Our target is a polyketide cyclase/dehydrase from the Sordariomycetes fungi. The site of interest spans several strands, a helix and neighboring hydrophobic loops.

Here is the target sequence: MPEIHESITIAAPPSQVWSVLMDLESWPKWNTFVSSIEVQPPHNELAVGSKQTITINKSQSYTNVVSVLQPEKELRWNGSILTPIIFDTKHWCLLEAVDDGRSTTFTQGERFSGILAPVAAAMGKLDELREGYVRMNEDLKRAVEAGKEQSLL

The binder was a nanobody, which began as: EVQLQASGGGLVQAGGSLRLSCAASGRTFSIIATAWFRQAPGKEREFVTAIVASTGSTSYTDSVKGRFTISRDNAKNTVYLEMNSLKPEDTAVYYCATLTDLKGYLGGSDKAFAYWGQGTQVTVSS

Backbone model:
């Protein structure tokens, strides 16, 4: 099964990384890969069972459902790019405290399944997503570390 | 830029068989997958089966698994649906549709399928 795994170390505790990640209205300000994320009613924030629409590369929209939400540790969501039988995705964001809790290893992963997963891989879609997650990880690091500097001042 | 022509519907008794065809023309090289959907009176359109053009991989909704077989003839740009052991609940208008792009709307709906054939009626009498 095709899988993405991309990590980055952010010089801030998991609580600060999580705070930026959960501020969905601000994602367009720092995130050069995900241009918007909107939680669908009746929810107004991420919660287990909430549906949100994310837009990547300003043109590709996906609806997914949160399956795990552990503050400061883990966010997982599942999606279908077509029907679940044809193409299904499982995405995770993991925060691991390192350096005695002063830094965070932030990991984005995604697993693809369904009869179109090998085709998407062959067409370079998975490479496009991997590159986007690398860019998003760098953007998140920059946003979190810039905010930390402002607090110390 | 893909045109689809679905055919092969008809009236058949329960336990019978039918073969549907979905002939594609136009920019057929762009077809990633072909799917069959069906819509019974008063019900929403539902996914039945699909085949991936490049790999030949197939998928079936549970209610038709073991009774229906999707196949393709790449030389003729035609996808077939062999329907065996037909039941009255299989009565519906059957549509074929193609996926030509992994961009755009991907919200787990039939909106991702850009090109649709006209329906062909399948009626299974008891």
């Amino acid at each position: 099964m095709p899988e993405i795994h991309e990590s980055i170390t952010i010089a801030a505790p998991p609580s600060q990384v999580w705070s930026v990640l959960m501020d969905l209205e601000s994602w367009p300000k720092w995130n050069t890969f995900v241009s918007s994320i909107e939680v669908q009613p009746p929810h107004n924030e991420l919660a287990v069972g909430s549906k949100q629409t994310i837009t990547i590369n300003k043109s590709q929209s996906y609806t997914n459902v949160v399956s795990v939400l552990q503050p400061e540790k883990e966010l997982r969501w599942n999606g279908s790019i077509l029907t679940p039988i044809i193409f299904d995705t499982k995405h995770w964001c993991l925060l691991e405290a390192v350096d005695d809790g002063r830094s965070t290893t932030f990991t984005q992963g995604e697993r693809f399944s369904g009869i179109l997963a090998p085709v998407a891989a062959a067409m370079g879609k998975l490479d496009e997503l991997r590159e986007g997650y690398v860019r998003m990880n760098e953007d998140l690091k920059r946003a979190v570390e810039a905010g930390k500097e402002q607090s110390l001042l | 830029e893909v045109q689809l022509q679905a055919s092969g519907g008809g009236l058949v008794q329960a336990g019978g068989s039918l073969r549907l065809s979905c002939a594609a023309s136009g920019r057929t090289f762009s077809i990633i997958a072909t799917a069959w959907f069906r819509q019974a009176p008063g019900k929403e359109r539902e996914f039945v089966t699909a085949i991936v053009a490049s790999t030949g991989s197939t998928s079936y909704t549970d209610s038709v698994k073991g009774r229906f077989t999707i196949s393709r003839d790449n030389a003729k740009n035609t996808v077939y649906l062999e329907m065996n052991s037909l039941k009255p609940e299989d009565t519906a208008v059957y549509y074929c549709a193609t996926l030509t792009d992994l961009k755009g709307y991907l919200g787990g709906s039939d909106k991702a399928f850009a090109y649709w054939g006209q329906g062909t009626q399948v009626t299974v009498s008891s």

Every structure here was computed, and every effect on binding is a prediction from the modelled interface, with nothing measured.

At the start, the binder's CDR2 lay against target I115 and L116, while CDR1 and CDR3 reached helix residue M123. Framework F47 and the far end of CDR3 covered target L82, I85 and I86. Each round began from the best design so far, which I'll call the parent.

With the first pair of substitutions, L106A/G108S in CDR3, predicted binding held steady. Position 106 traded a faint touch on target S61 for one on T63, and position 108 lost its glancing contacts. Neither had been doing much, and the parent stayed.

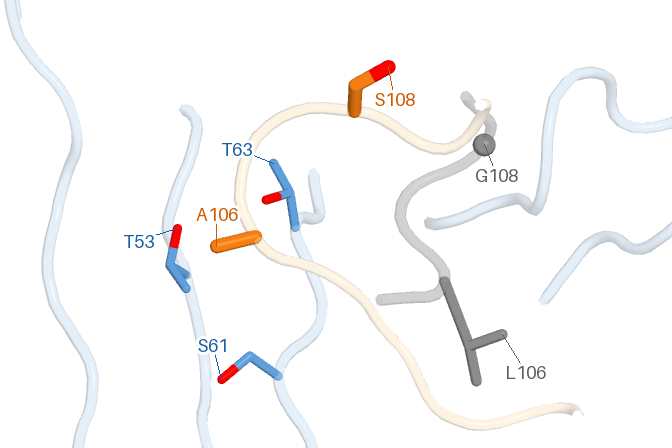
L106A/G108S near target T53, S61 and T63, with old side chains gray, new ones orange and target residues blue. Only one of the repeated predictions is pictured each time, with dashes for its possible hydrogen bonds; some don't hold up in repeat predictions, and the text doesn't count them.

Predicted binding after L106W/G107Y was better than the parent's. The old residues had only grazed the target. Now the tryptophan rested on target T53 and T63, while the tyrosine covered V65, N78 and G79 and made a backbone hydrogen bond with T63. Broad rings probably suited this strand surface, though I can't divide the credit. Both were carried forward.

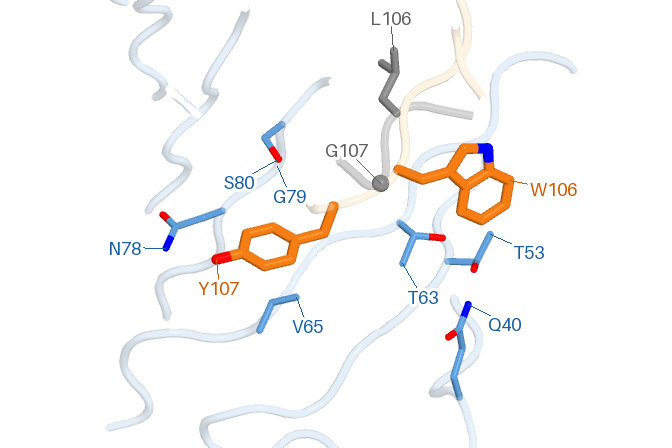
L106W/G107Y with target T53, T63, V65, N78 and G79.

My reading of the prediction is that A33L, in CDR1, strengthened binding. Alanine had scarcely reached target L116, whereas leucine settled against it, plausibly filling a hydrophobic gap. Binder Y105 also gained a backbone bond with target S61. This became the parent.

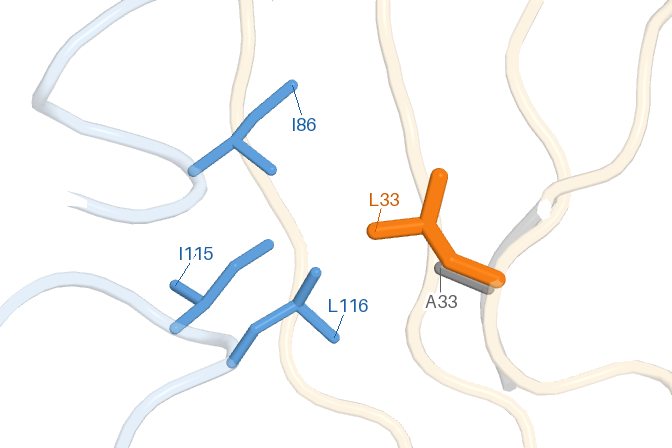
A33L beside target I86, I115 and L116.

With S57E/D110R, predicted binding weakened, and the pair was dropped. Position 57 in CDR2 still leaned on target I115, and 110 in CDR3 still brushed L82, so the contacts don't explain the loss.

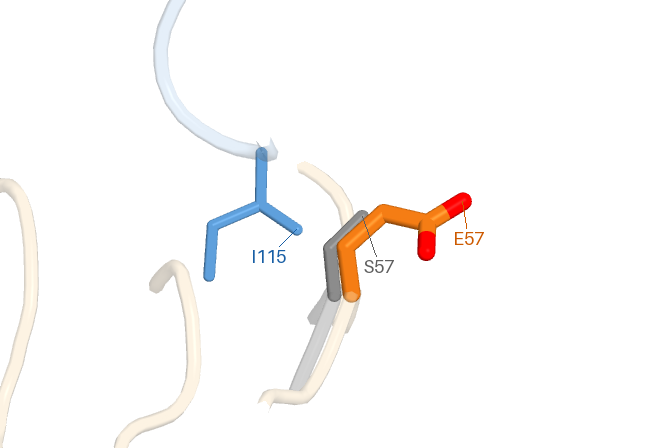
S57E next to target I115.

After K103R/G104A in CDR3, modelled binding was better than the parent's. Arginine kept lysine's contact with target Q60 and added a backbone bond with S61, while alanine, like glycine, only skimmed S61 and Y62. Since the new bond involved the main chain, loop shape may have mattered. Both substitutions were kept.

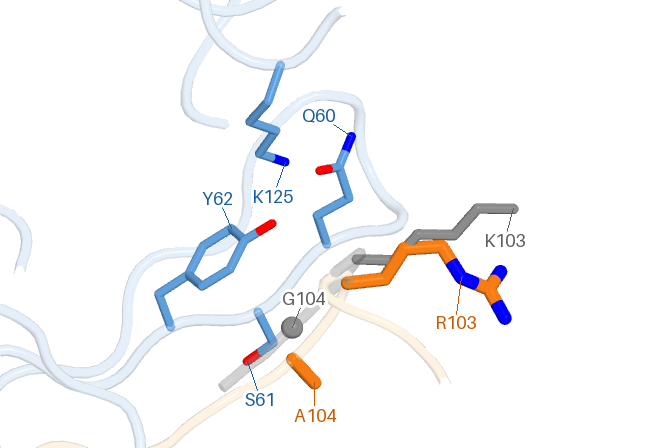
K103R/G104A with target Q60, S61 and Y62.

Going by the prediction, I'd say L33S/T55S weakened binding greatly. Leucine had touched target I86, I115 and L116, but serine hardly reached L116, and position 55 in CDR2 lost a faint contact with V119. The binder shifted, losing hydrogen bonds to target S61 and Y62. I suspect the small polar residue at 33, though it wasn't tested alone. The parent stood.

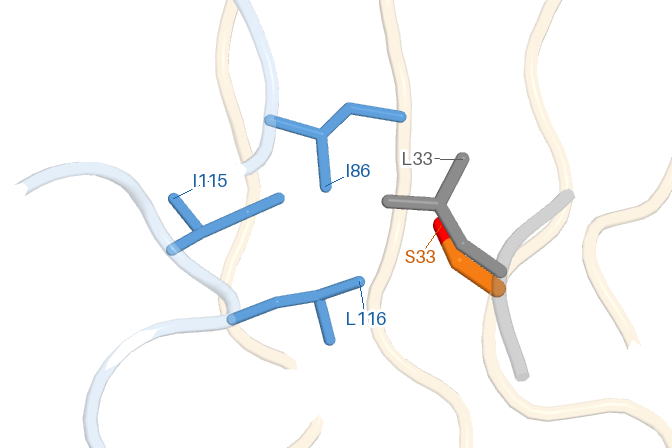
L33S beside target I86, I115 and L116.

With A104G, computed binding weakened, so alanine stayed. The light contacts with target S61 and Y62 were unchanged, but binder L102 lost its hydrogen bond to Y62, and binder L99 left target I81. Glycine frees the backbone, so alanine probably helped by steadying the loop.

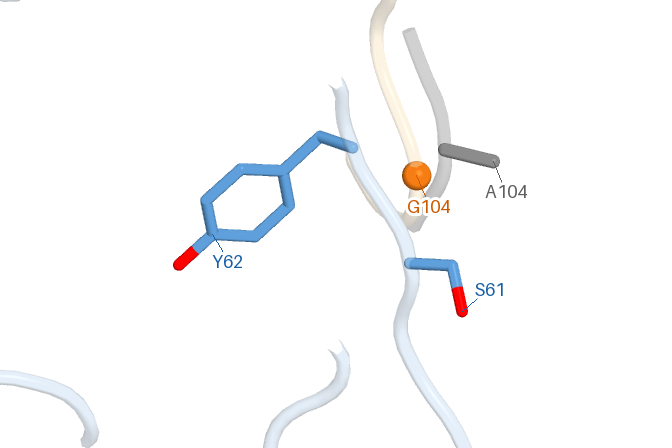
A104G near target S61 and Y62.

Predicted binding after L102M/A104G was worse than the parent's. Leucine had touched target A120 and bonded through its backbone to Y62; methionine lay against I81, F87 and L116 instead. Binder residues 103, 105 and 107 lost backbone bonds to target S61 or T63, again consistent with a looser loop. Neither substitution was kept.

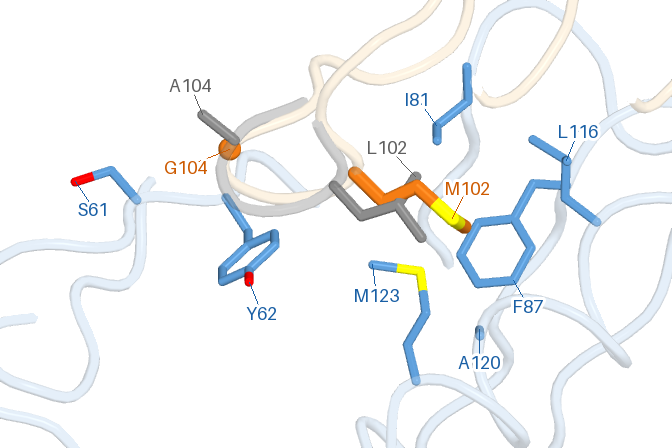
L102M/A104G among target S61, Y62, I81, F87, L116 and A120.

My guess from the model is that R103K left predicted binding about unchanged. Lysine preserved both the contact with target Q60 and the backbone bond with S61, suggesting that the earlier gain owed more to A104. The parent retained arginine.

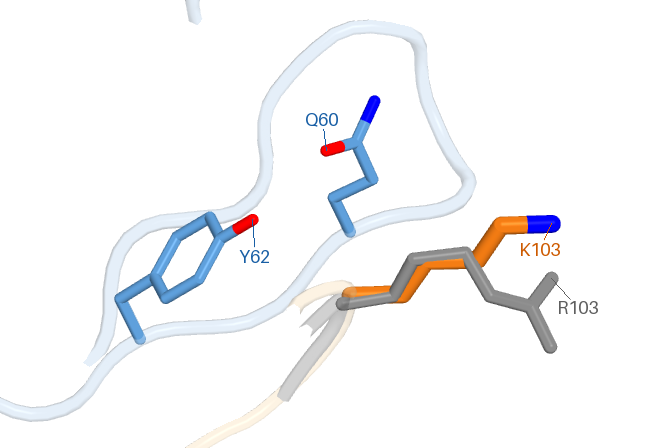
R103K with target Q60 and Y62.

With L102M alone, predicted binding held steady. Methionine again exchanged target Y62 and A120 for the hydrophobic cluster of I81, F87 and L116, apparently an even trade. That pointed to glycine as the liability in L102M/A104G. The parent was unchanged.

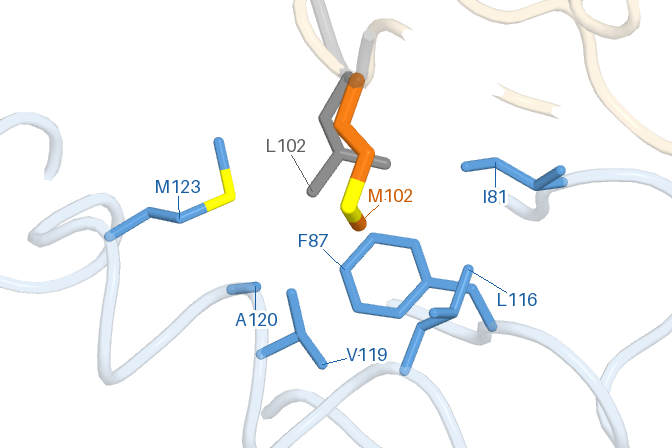
L102M among target I81, F87, L116 and A120.

Modelled binding after Y105L/D110N was far worse than the parent's. The tyrosine had touched target Y62, S80, I81 and F87, with its backbone bonded to S61 and T63. Leucine reached I81, F87 and L116 but made neither bond, position 110 lost its brush with L82, and the binder shifted. The ring may have held CDR3 against the strand. The pair was discarded.

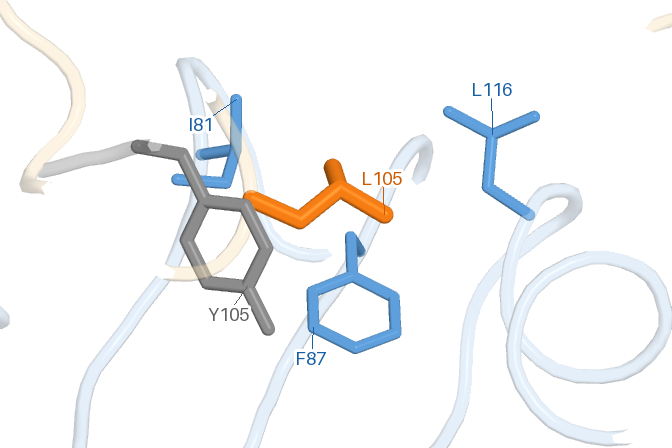
Y105L with target I81, F87 and L116, the old binder overlaid on the new pose.

I take the prediction to mean that Y105L/W106L weakened binding sharply, and it too was dropped. Leucine 105 kept target I81 and F87 but again lacked the backbone bonds, and leucine 106 only grazed T63, where tryptophan had rested. Hydrophobicity alone seemed a poor substitute for these rings.

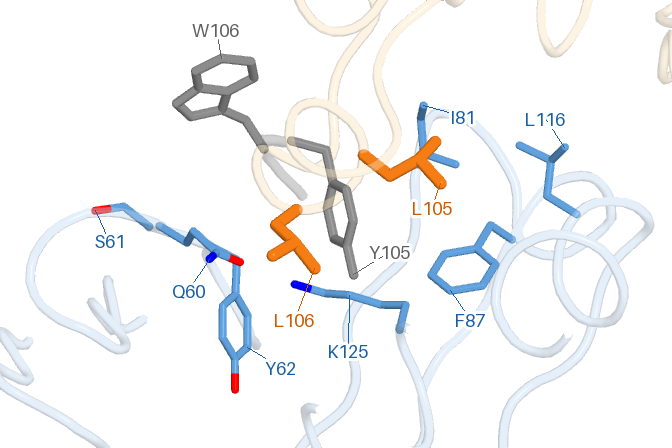
Y105L/W106L near target S61, Y62, I81 and F87.

With A50M in CDR2, predicted binding weakened. Methionine pressed on target I86 and I115, which alanine had hardly reached, but binder L33 lost both contacts and binder V52 lost I115. The longer side chain seemingly crowded out its neighbors, and alanine stayed.

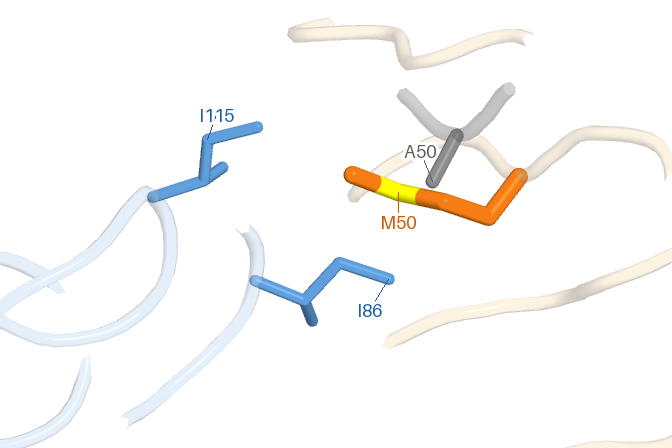
A50M beside target I86 and I115.

After Y105I/Y107G, computed binding fell far below the parent's. Isoleucine held only target I81 and F87. Glycine gave up the surface from V65 to S80 that the tyrosine had covered, and its backbone bonded with S61 instead of T63, suggesting that the loop had slipped along the strand. Both tyrosines were retained.

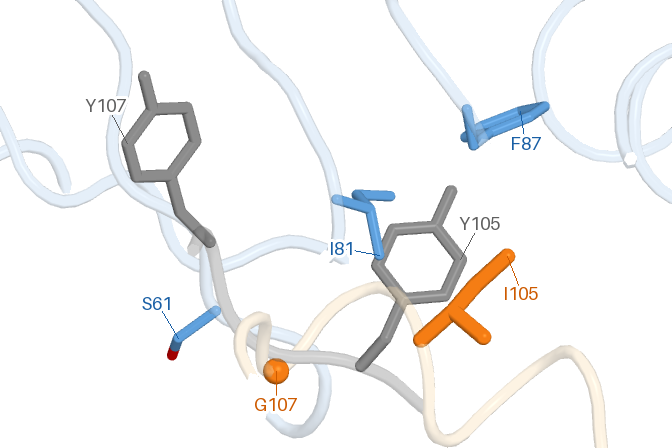
Y105I/Y107G with target S61, I81 and F87.

My reading is that L33F greatly weakened predicted binding. Phenylalanine met the same target residues as leucine, I86, I115 and L116, while binder L99 lost target I81. That hardly explains so large a drop, though a rigid ring may have fitted the space poorly. Leucine stayed.

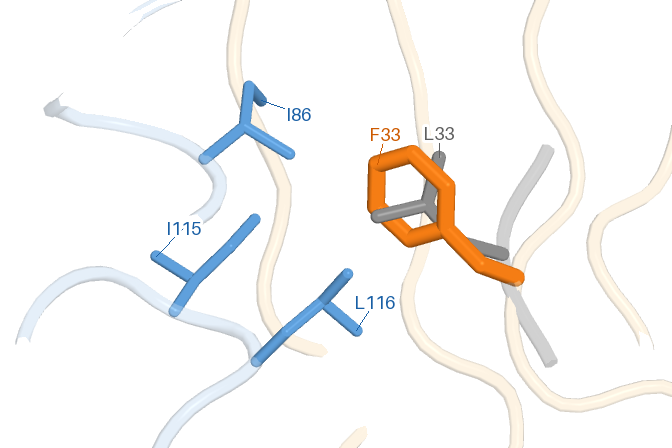
L33F beside target I86, I115 and L116.

With V52I/Y107R, predicted binding weakened severely. Isoleucine kept valine's contacts with target I115 and L116, but arginine lost the tyrosine's packing and its backbone bond with T63. The missing ring is my likelier explanation, although contacts with target I86 and I115 also thinned elsewhere. The parent stood.

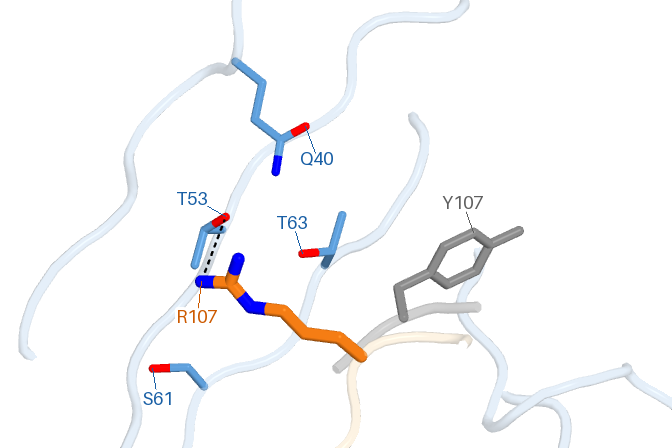
Y107R near target T53, S61 and T63.

Predicted binding after L102M/W106Y was better than the parent's, and both were kept. Methionine again moved to target I81, F87 and L116, while tyrosine 106 kept T63 and added K51. Binder Y105 left target F87 but gained G79 and a hydrogen bond to N64. Since L102M alone had been neutral, I infer that W106Y helped, by itself or together with methionine.

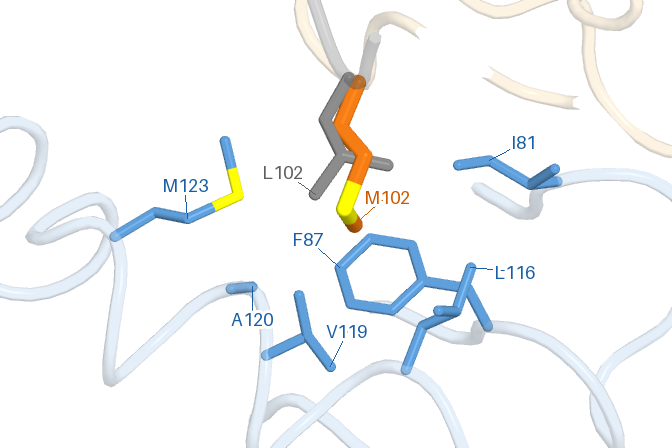
L102M among target I81, F87, L116 and A120.

That design was the best overall, predicted to bind far better than the start, with a confidently modelled interface. It carried A33L/L102M/K103R/G104A/L106Y/G107Y.

Its sequence was: EVQLQASGGGLVQAGGSLRLSCAASGRTFSIILTAWFRQAPGKEREFVTAIVASTGSTSYTDSVKGRFTISRDNAKNTVYLEMNSLKPEDTAVYYCATLTDMRAYYYGSDKAFAYWGQGTQVTVSS

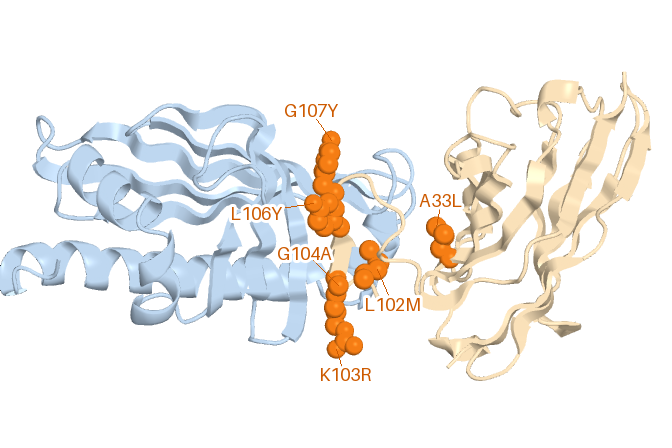
The final complex, with the target pale blue, the binder pale orange and side chains that differ from the start as orange spheres.

So what did this target want? The predictions favored a CDR3 whose backbone paired with target S61 and T63 through binder positions 103, 105 and 107. They favored aromatic rings from 105 to 107, best as three tyrosines, alanine over glycine at 104, and either arginine or lysine at 103. Position 102 accepted leucine or methionine, the latter reaching target I81, F87 and L116.

On the hydrophobic patch of target I86, I115 and L116, they favored a medium aliphatic side chain, leucine, at binder position 33, alongside F47, V52 and a small residue at 50. They disfavored phenylalanine at 33 and extra bulk at 50, as well as the combinations that put serine at 33, glutamate at 57 with arginine at 110, or another residue in place of the tyrosine at 105 or 107.